# Side-chain swaps in a minibinder against a Bacillota phosphoesterase

The target was a phosphoesterase from Bacillota.

Target sequence: MKHIAIISDTHGLLREQVMGELAAADCSIHAGDIDTPDVVHAMEQLGETYIVRGNNDKDWAVDLPKSIIVEIEGVNFFVVHNKKDVPKNLTNIDVVIYGHSHKYSAQEIDGVLFLNPGSCGKQRFGLDLTMCRMTVDAGQYQFEKQDIIRTRYKNESYSK

Starting minibinder: QEERRERLRALFRRFFRAAALLREGRNRRRRERELAGAVRELRRVAAGNRRFEQLVRAVFDYAEERGVNVEEVLERVEQ

Folding the sequences together gives this model.
């Protein structure tokens, strides 16, 4: 059994609550729009991590893939930032992880879970901050949404 | 070892919750006691396992980068 922390759209901010979830997990997935290498470095210090590049991840992120396929405890993941980039003929995939919209969503379509953990960093578009906890074991998974409590940071700005 | 890992998971969440609330500045003495308790338990549970000790140190270093000095909190609580 492995515990996976699934996050996306951090936009340069790892909140303490998110750090707690990353430290508690066996590994982590980031579905892109990381915005800074500092977020990548923090995740790598806390454990094995699988990270894709998002729209805002420019020249600093050239070594990050646009999508990945990874097997964890018999569960096959496809990770990509934008749902529109998921292949139409997806085979041998149990879970698709994506981001971009900042909105938590979990929908099963033809036996495949399409999961957006939402955004967990800077609050944008008036949306709640969220992430996902997942456990995987012997080809099976369970997951739950985690609401992230917004705490104030000096450099955190709000857009309208 | 699985029991130790499960204990560490809960303690990391408790530690970072206390650190976040302490940084906000509300109920400072209570949050310092909660943080100190989590720190002592993290050290005890991780003791003797190099990987766990390294992870706990990384967690404390992260908190210090954000202005929560673990050793200073422990000293204030022990006064």
């Amino acid at each position: 059994m492995k515990h996976i922390a699934i996050i996306s759209d951090t936009h340069g901010l790892l909140r303490e609550q998110v750090m707690g979830e990353l430290a508690a997990a066996d590994c982590s997935i980031h579905a892109g729009d990381i915005d800074t290498p500092d977020v990548v470095h923090a995740m790598e210090q806390l454990g094995e991590t699988y990270i894709v590049r998002g729209n805002n991840d420019k020249d600093w992120a050239v070594d990050l893939p646009k999508s990945i396929i990874v097997e964890i405890e018999g569960v096959n993941f496809f990770v990509v930032h934008n749902k529109k980039d998921v292949p139409k003929n997806l085979t041998n995939i149990d879970v698709v992880i994506y981001g971009h919209s900042h909105k938590y969503s979990a929908q099963e379509i033809d036996g495949v879970l399409f999961l957006n953990p939402g955004s967990c960093g800077k609050q944008r578009f008036g949306l709640d901050l969220t992430m996902c906890r997942m456990t995987v074991d012997a080809g099976q998974y369970q997951f739950e949404k985690q609401d992230i409590i917004r705490t104030r940071y000096k450099n955190e700005s709000y857009s309208k | 070892q699985e029991e130790r890992r499960e204990r560490l998971r809960a303690l990391f969440r408790r530690f970072f919750r206390a650190a976040a609330l302490l940084r906000e500045g509300r109920n400072r003495r209570r949050r310092e006691r909660e943080l100190a308790g989590a720190v002592r338990e993290l050290r005890r549970v991780a003791a003797g396992n190099r990987r766990f000790e390294q992870l706990v140190r990384a967690v404390f270093d992260y908190a210090e980068e954000r202005g929560v000095n673990v050793e200073e909190v422990l000293e204030r609580v022990e006064q």

All structures and effects on binding described here were computed, and none was measured.

## The first helix

The first mutant carried R5W, in the binder's first helix, where arginine had formed a salt bridge with target D26 and a hydrogen bond to the backbone of target A25. It was predicted to bind worse than the start and could not be placed reliably on the target. Tryptophan cannot pair charges with aspartate, which may explain the loss.

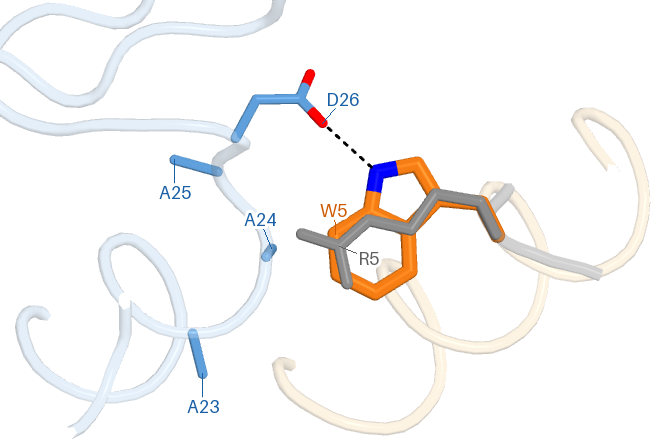
R5W near target A25 and D26, with the old side chain in gray, the new one in orange and target residues in blue. Throughout, dashed lines are the polar contacts of just the one model drawn; the text goes by what most predictions agree on, which may be fewer bonds.

F12W and E24N together replaced side chains that had rested on target A23 and T151, respectively. The pair ranked worse. W12 spread over target G20, A23 and A24, N24 grazed target Y153, and the binder shifted, its R9 losing contacts with target H3, A24 and D26. The larger ring may have displaced the helix, but neither swap was tested alone.

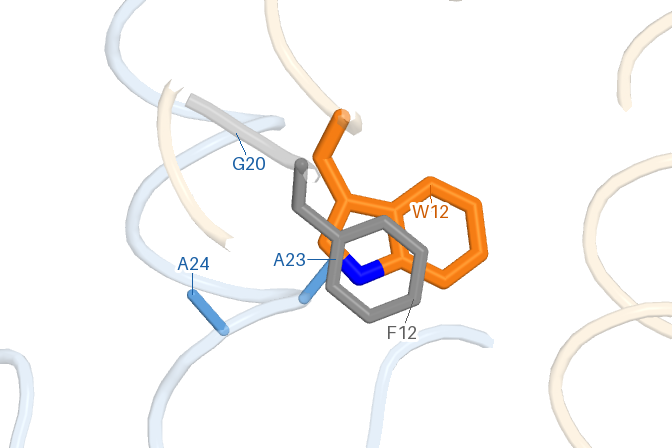
F12W beside target G20, A23 and A24.

R9T and R23F removed two arginines. Binder R9 had touched target H3 and A24, hydrogen-bonded to the A24 backbone and paired with D26; binder R23 had paired with target E16, hydrogen-bonded to T151 and the R152 backbone, and leaned on Y153. Predicted binding was greatly reduced, and no dependable pose emerged. Losing polar anchors at widely separated points of the helix was a plausible cause.

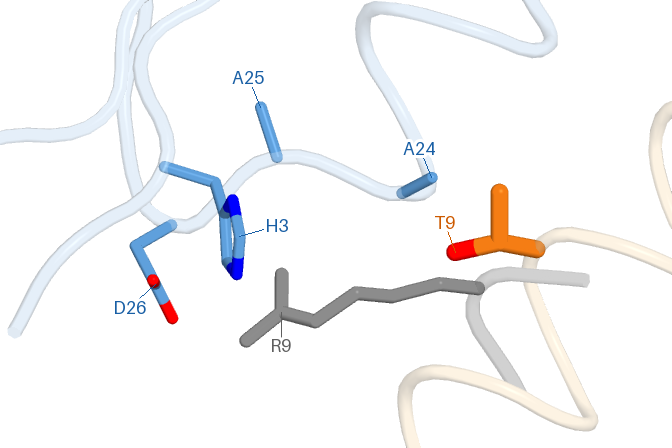
R9T near target H3, A24, A25 and D26.

A19L enlarged a first-helix alanine that had no lasting target contact. This mutant was predicted to bind far better and became the current lead. The pose shifted, and leucine lay against target E16, probably covering the nonpolar stem of the glutamate, which alanine was too short to reach.

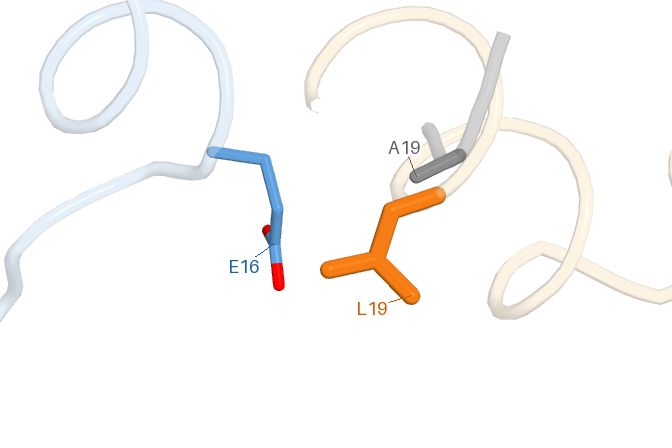
A19L beside target E16.

On this lead, R9L replaced the arginine that engaged target H3, A24 and D26. It ranked far worse, and its placement was uncertain. Leucine offers a nonpolar surface but neither charge nor a side-chain hydrogen bond, suggesting that arginine's polar tip helped locate the helix.

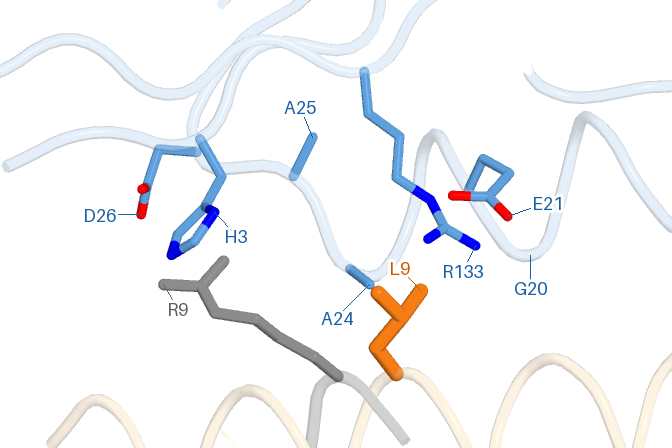
R9L amid target residues including H3, A24 and D26.

R5E reversed the charge of the residue bonded to target D26 and the A25 backbone. The swap was expected to hurt binding. Glutamate found no steady partner, presumably because the target's aspartate repelled it.

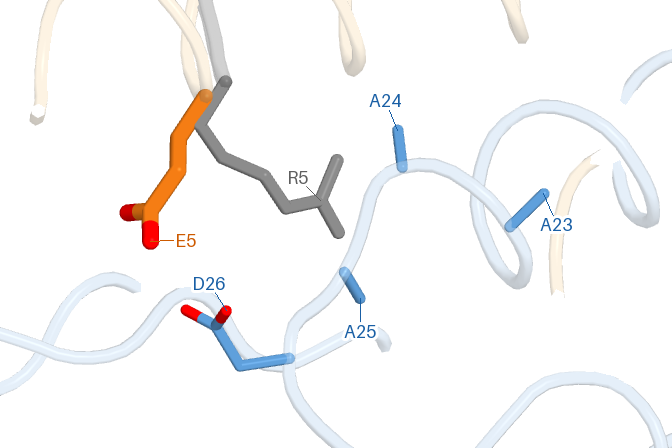
R5E near target A23, A24, A25 and D26.

R5E, again removing the partner of target A25 and D26, was then combined with E65D, at a third-helix position without stable target contact. This mutant ranked far worse than the current lead. The binder moved, and neither new residue engaged the target. Comparison with R5E alone suggested an added cost from E65D, which the contacts did not explain; aspartate's weaker preference for helices is one possibility.

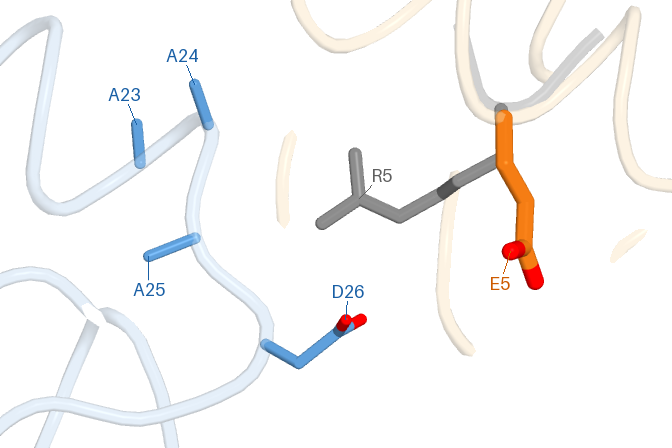
R5E in the double mutant, near target A25 and D26.

E24N and V68S changed a glutamate that lightly brushed target T151, R152 and K154, and a loop valine with no persistent target contact. Predicted binding was sharply reduced. N24 still skimmed target T151 and R152, and binder Y62 reached target A42, but binder L19 and L55 parted from target E16 and L46. These distant losses suggested an indirect effect, not attributable to either swap individually.

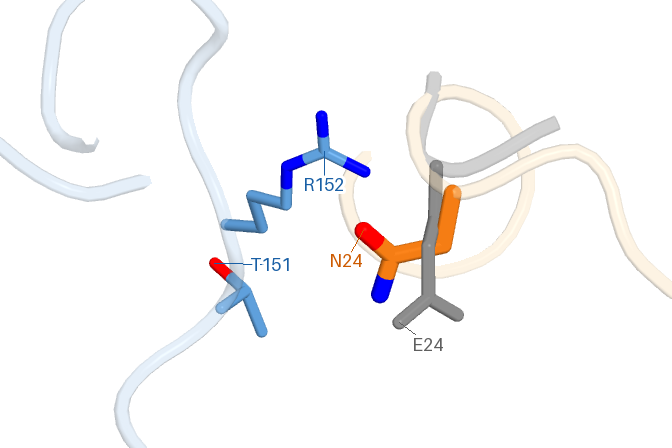
E24N beside target T151 and R152.

F16G removed a first-helix ring that had covered target E16, M19 and G20. The mutant was predicted to bind far worse. Glycine scarcely met target E16, and the binder slid, its R9 trading target D26 for E21. Glycine's flexibility may have loosened the helix, beyond any cost of losing the ring.

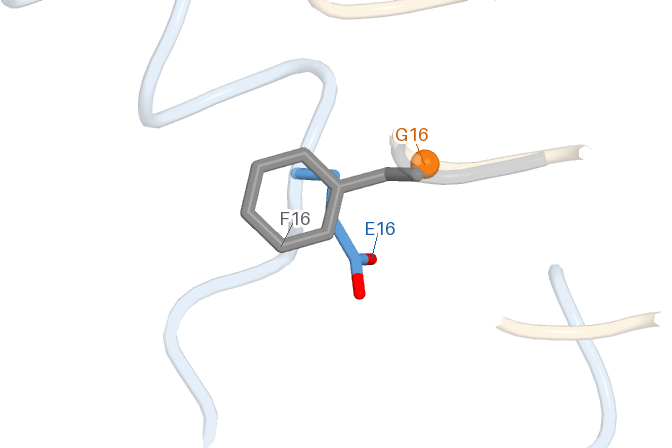
F16G near target E16, with the old binder laid onto the new pose.

R9E put an acid in place of the arginine contacting target H3, A24 and D26. It ranked far worse, with no trustworthy pose. A salt bridge had probably given way to repulsion, although the neutral replacements suggested that losing arginine was itself costly.

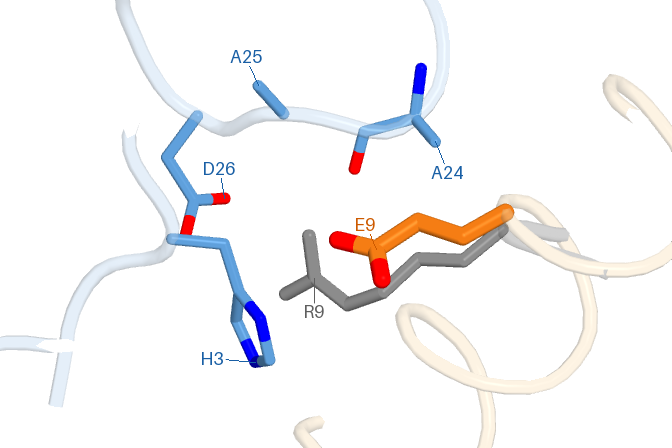
R9E near target H3, A24 and D26, with the variant laid onto the earlier design's pose.

## The third helix

L55K replaced a leucine that sat against target L46. Predicted binding improved, and the swap joined A19L in the current lead. Lysine lay along target A23 and L46 and hydrogen-bonded to the backbones of A23, A25 and L46. Its carbon chain apparently preserved nonpolar contact while its amine satisfied carbonyls exposed near the ends of target helices, outweighing the loss of binder R5's salt bridge to target D26.

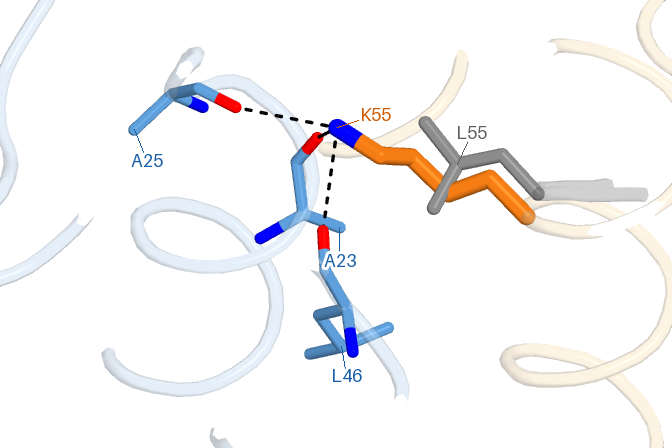
L55K beside target A23, A25 and L46.

D61A and Y62W came together. The aspartate had no steady target partner, whereas the tyrosine had touched target M19 and hydrogen-bonded to the L14 backbone. The mutant ranked better, and both swaps entered the current lead. A61 remained unengaged, while W62 gave up the hydrogen bond and covered target L14, E16 and M19. The broader ring plausibly suited this largely nonpolar patch, though alanine may also have steadied the helix.

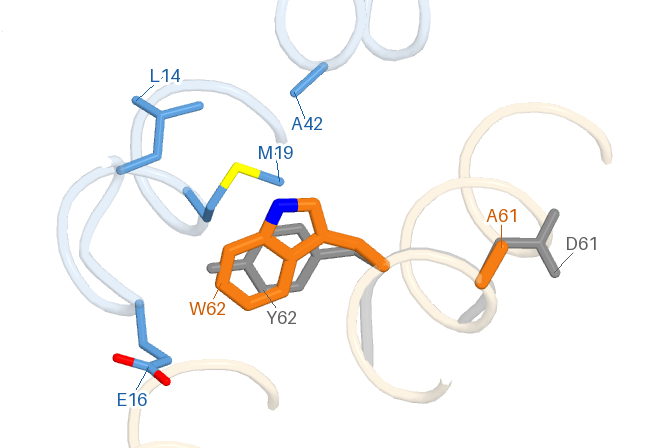
Y62W and D61A, with target L14, E16, M19 and A42.

W62K exchanged that ring over target L14, E16 and M19 for lysine. It was expected to hurt binding severely. Lysine turned to target A42 and Q45, and the pose changed: binder E2 and R5 took over target H3 from R9, and binder R13 no longer lay against target E21. A slender, charged chain was probably a poor substitute for an aromatic face.

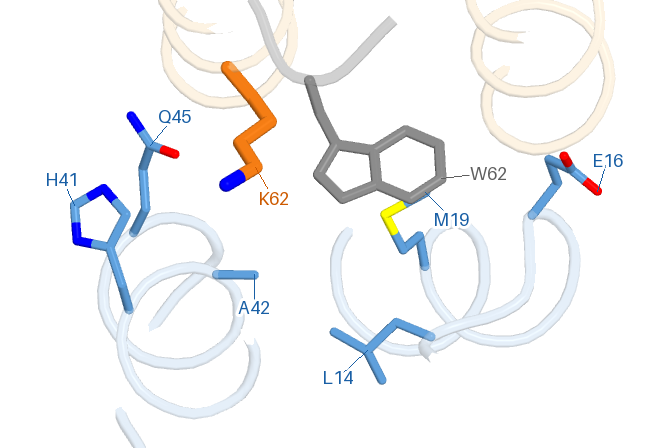
W62K with target L14, E16, M19, H41, A42 and Q45.

## The surface from target H3 to Y153

R9I replaced an arginine that, in the current lead, touched target H3 and A24 and hydrogen-bonded to H3, but no longer paired with D26. The mutant was predicted to bind worse. Isoleucine kept both neighbours without the hydrogen bond, while binder R5 regained target D26 and binder R23 reached target Y158. These gains apparently could not replace arginine's polar tip.

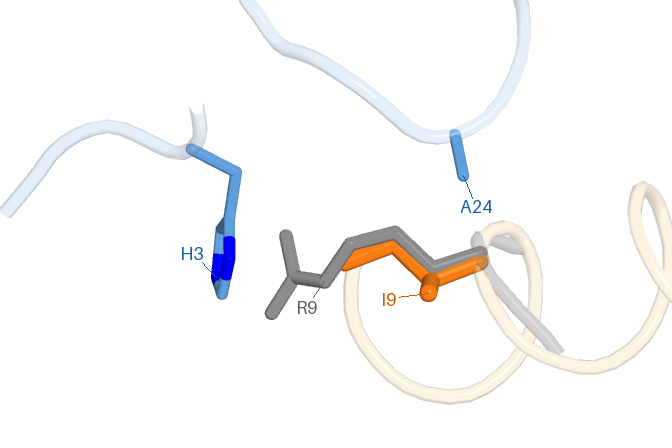
R9I beside target H3 and A24.

R9V and E24W altered the same arginine, at target H3 and A24, and the glutamate resting on target T151. The pair ranked far worse. In a shifted pose, V9 met target E21 and A24, and W24 met target Y153 and K154. Binder E6 gained a salt bridge to target R133, but binder R13 lost its own to target E21. Either swap could have drawn the helix out of position.

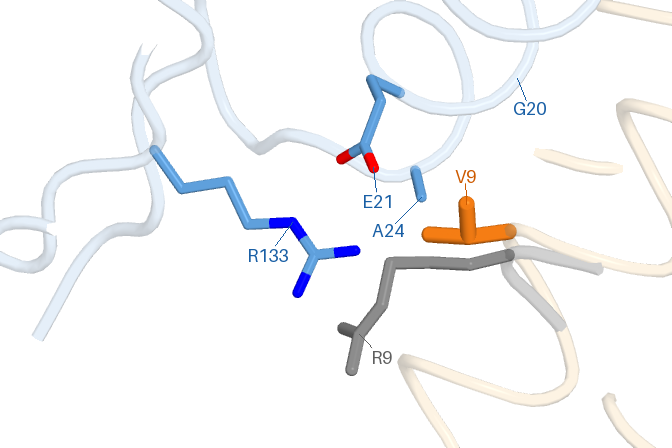
R9V near target G20, E21, A24 and R133, with the old binder laid onto the new pose.

F16A trimmed the side chain over target E16, M19 and G20 to a methyl group. Predicted binding was essentially unchanged, and the current lead kept F16. Alanine made only glancing contacts, while binder F12, R13 and F15 gained contacts with target A24, R133 and M19, respectively. These neighbours may have compensated. The contrast with glycine suggested that helix stability mattered more than the ring, although the two swaps were made on different leads.

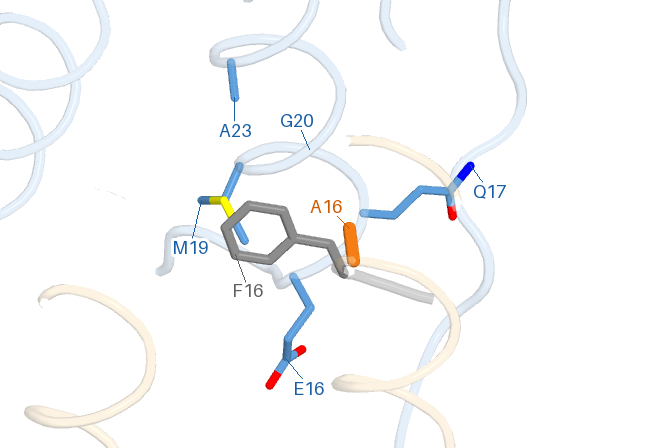
F16A near target E16, Q17, M19 and G20.

E24Q and R43L changed the glutamate against target T151 and a second-helix arginine with no regular target contact. The mutant ranked about the same, and neither swap was kept. Q24 touched target T151 and Y153, while L43 stayed unengaged. Unless the effects cancelled, neither charge seemed important.

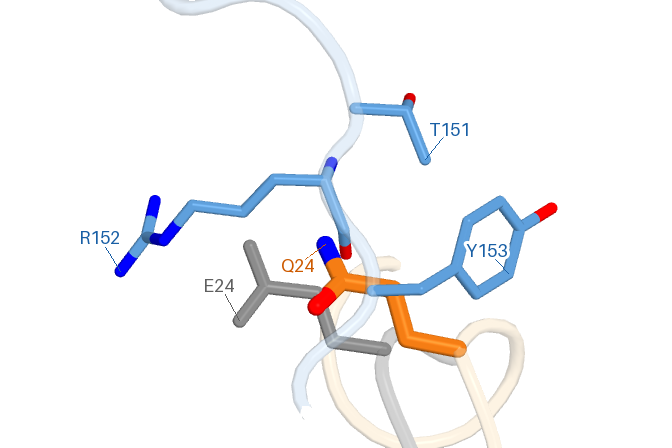
E24Q beside target T151, R152 and Y153.

## The interface as a whole

The best design overall carried A19L, L55K, D61A and Y62W. It ranked far better than the start, and its interface was predicted with confidence.

Final sequence: QEERRERLRALFRRFFRALALLREGRNRRRRERELAGAVRELRRVAAGNRRFEQKVRAVFAWAEERGVNVEEVLERVEQ

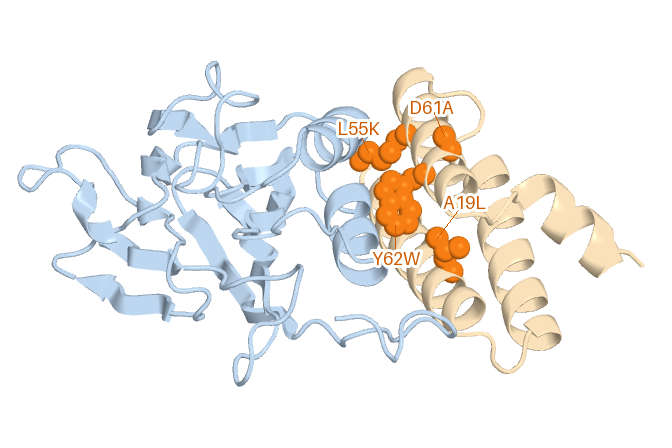
The final complex, with the target in pale blue, the binder in pale orange and side chains differing from the start as orange spheres.

Along the binder's first helix, the predictions favored arginine at position 9, beside target H3 and A24, and leucine over alanine at 19, against target E16. Binder R13 and R23 formed salt bridges with target E21 and E16, while binder F12 and A20 lay on target A23 and E16, though none of these four was varied alone. Position 16 accepted phenylalanine or alanine, and position 24 appeared to accept glutamate or glutamine. On the third helix, the predictions favored lysine at 55, reaching the target backbone, and an aromatic ring at 62 over target M19, with tryptophan ranking best in the company of A61.

They disfavored every replacement tried for binder R9, glycine at 16, lysine at 62 and, at least while R5 paired with target D26, tryptophan or glutamate at 5. In these models, the target was best served by a firm helical face combining nonpolar cover around its L14, E16 and M19 with long, basic side chains able to donate hydrogen bonds.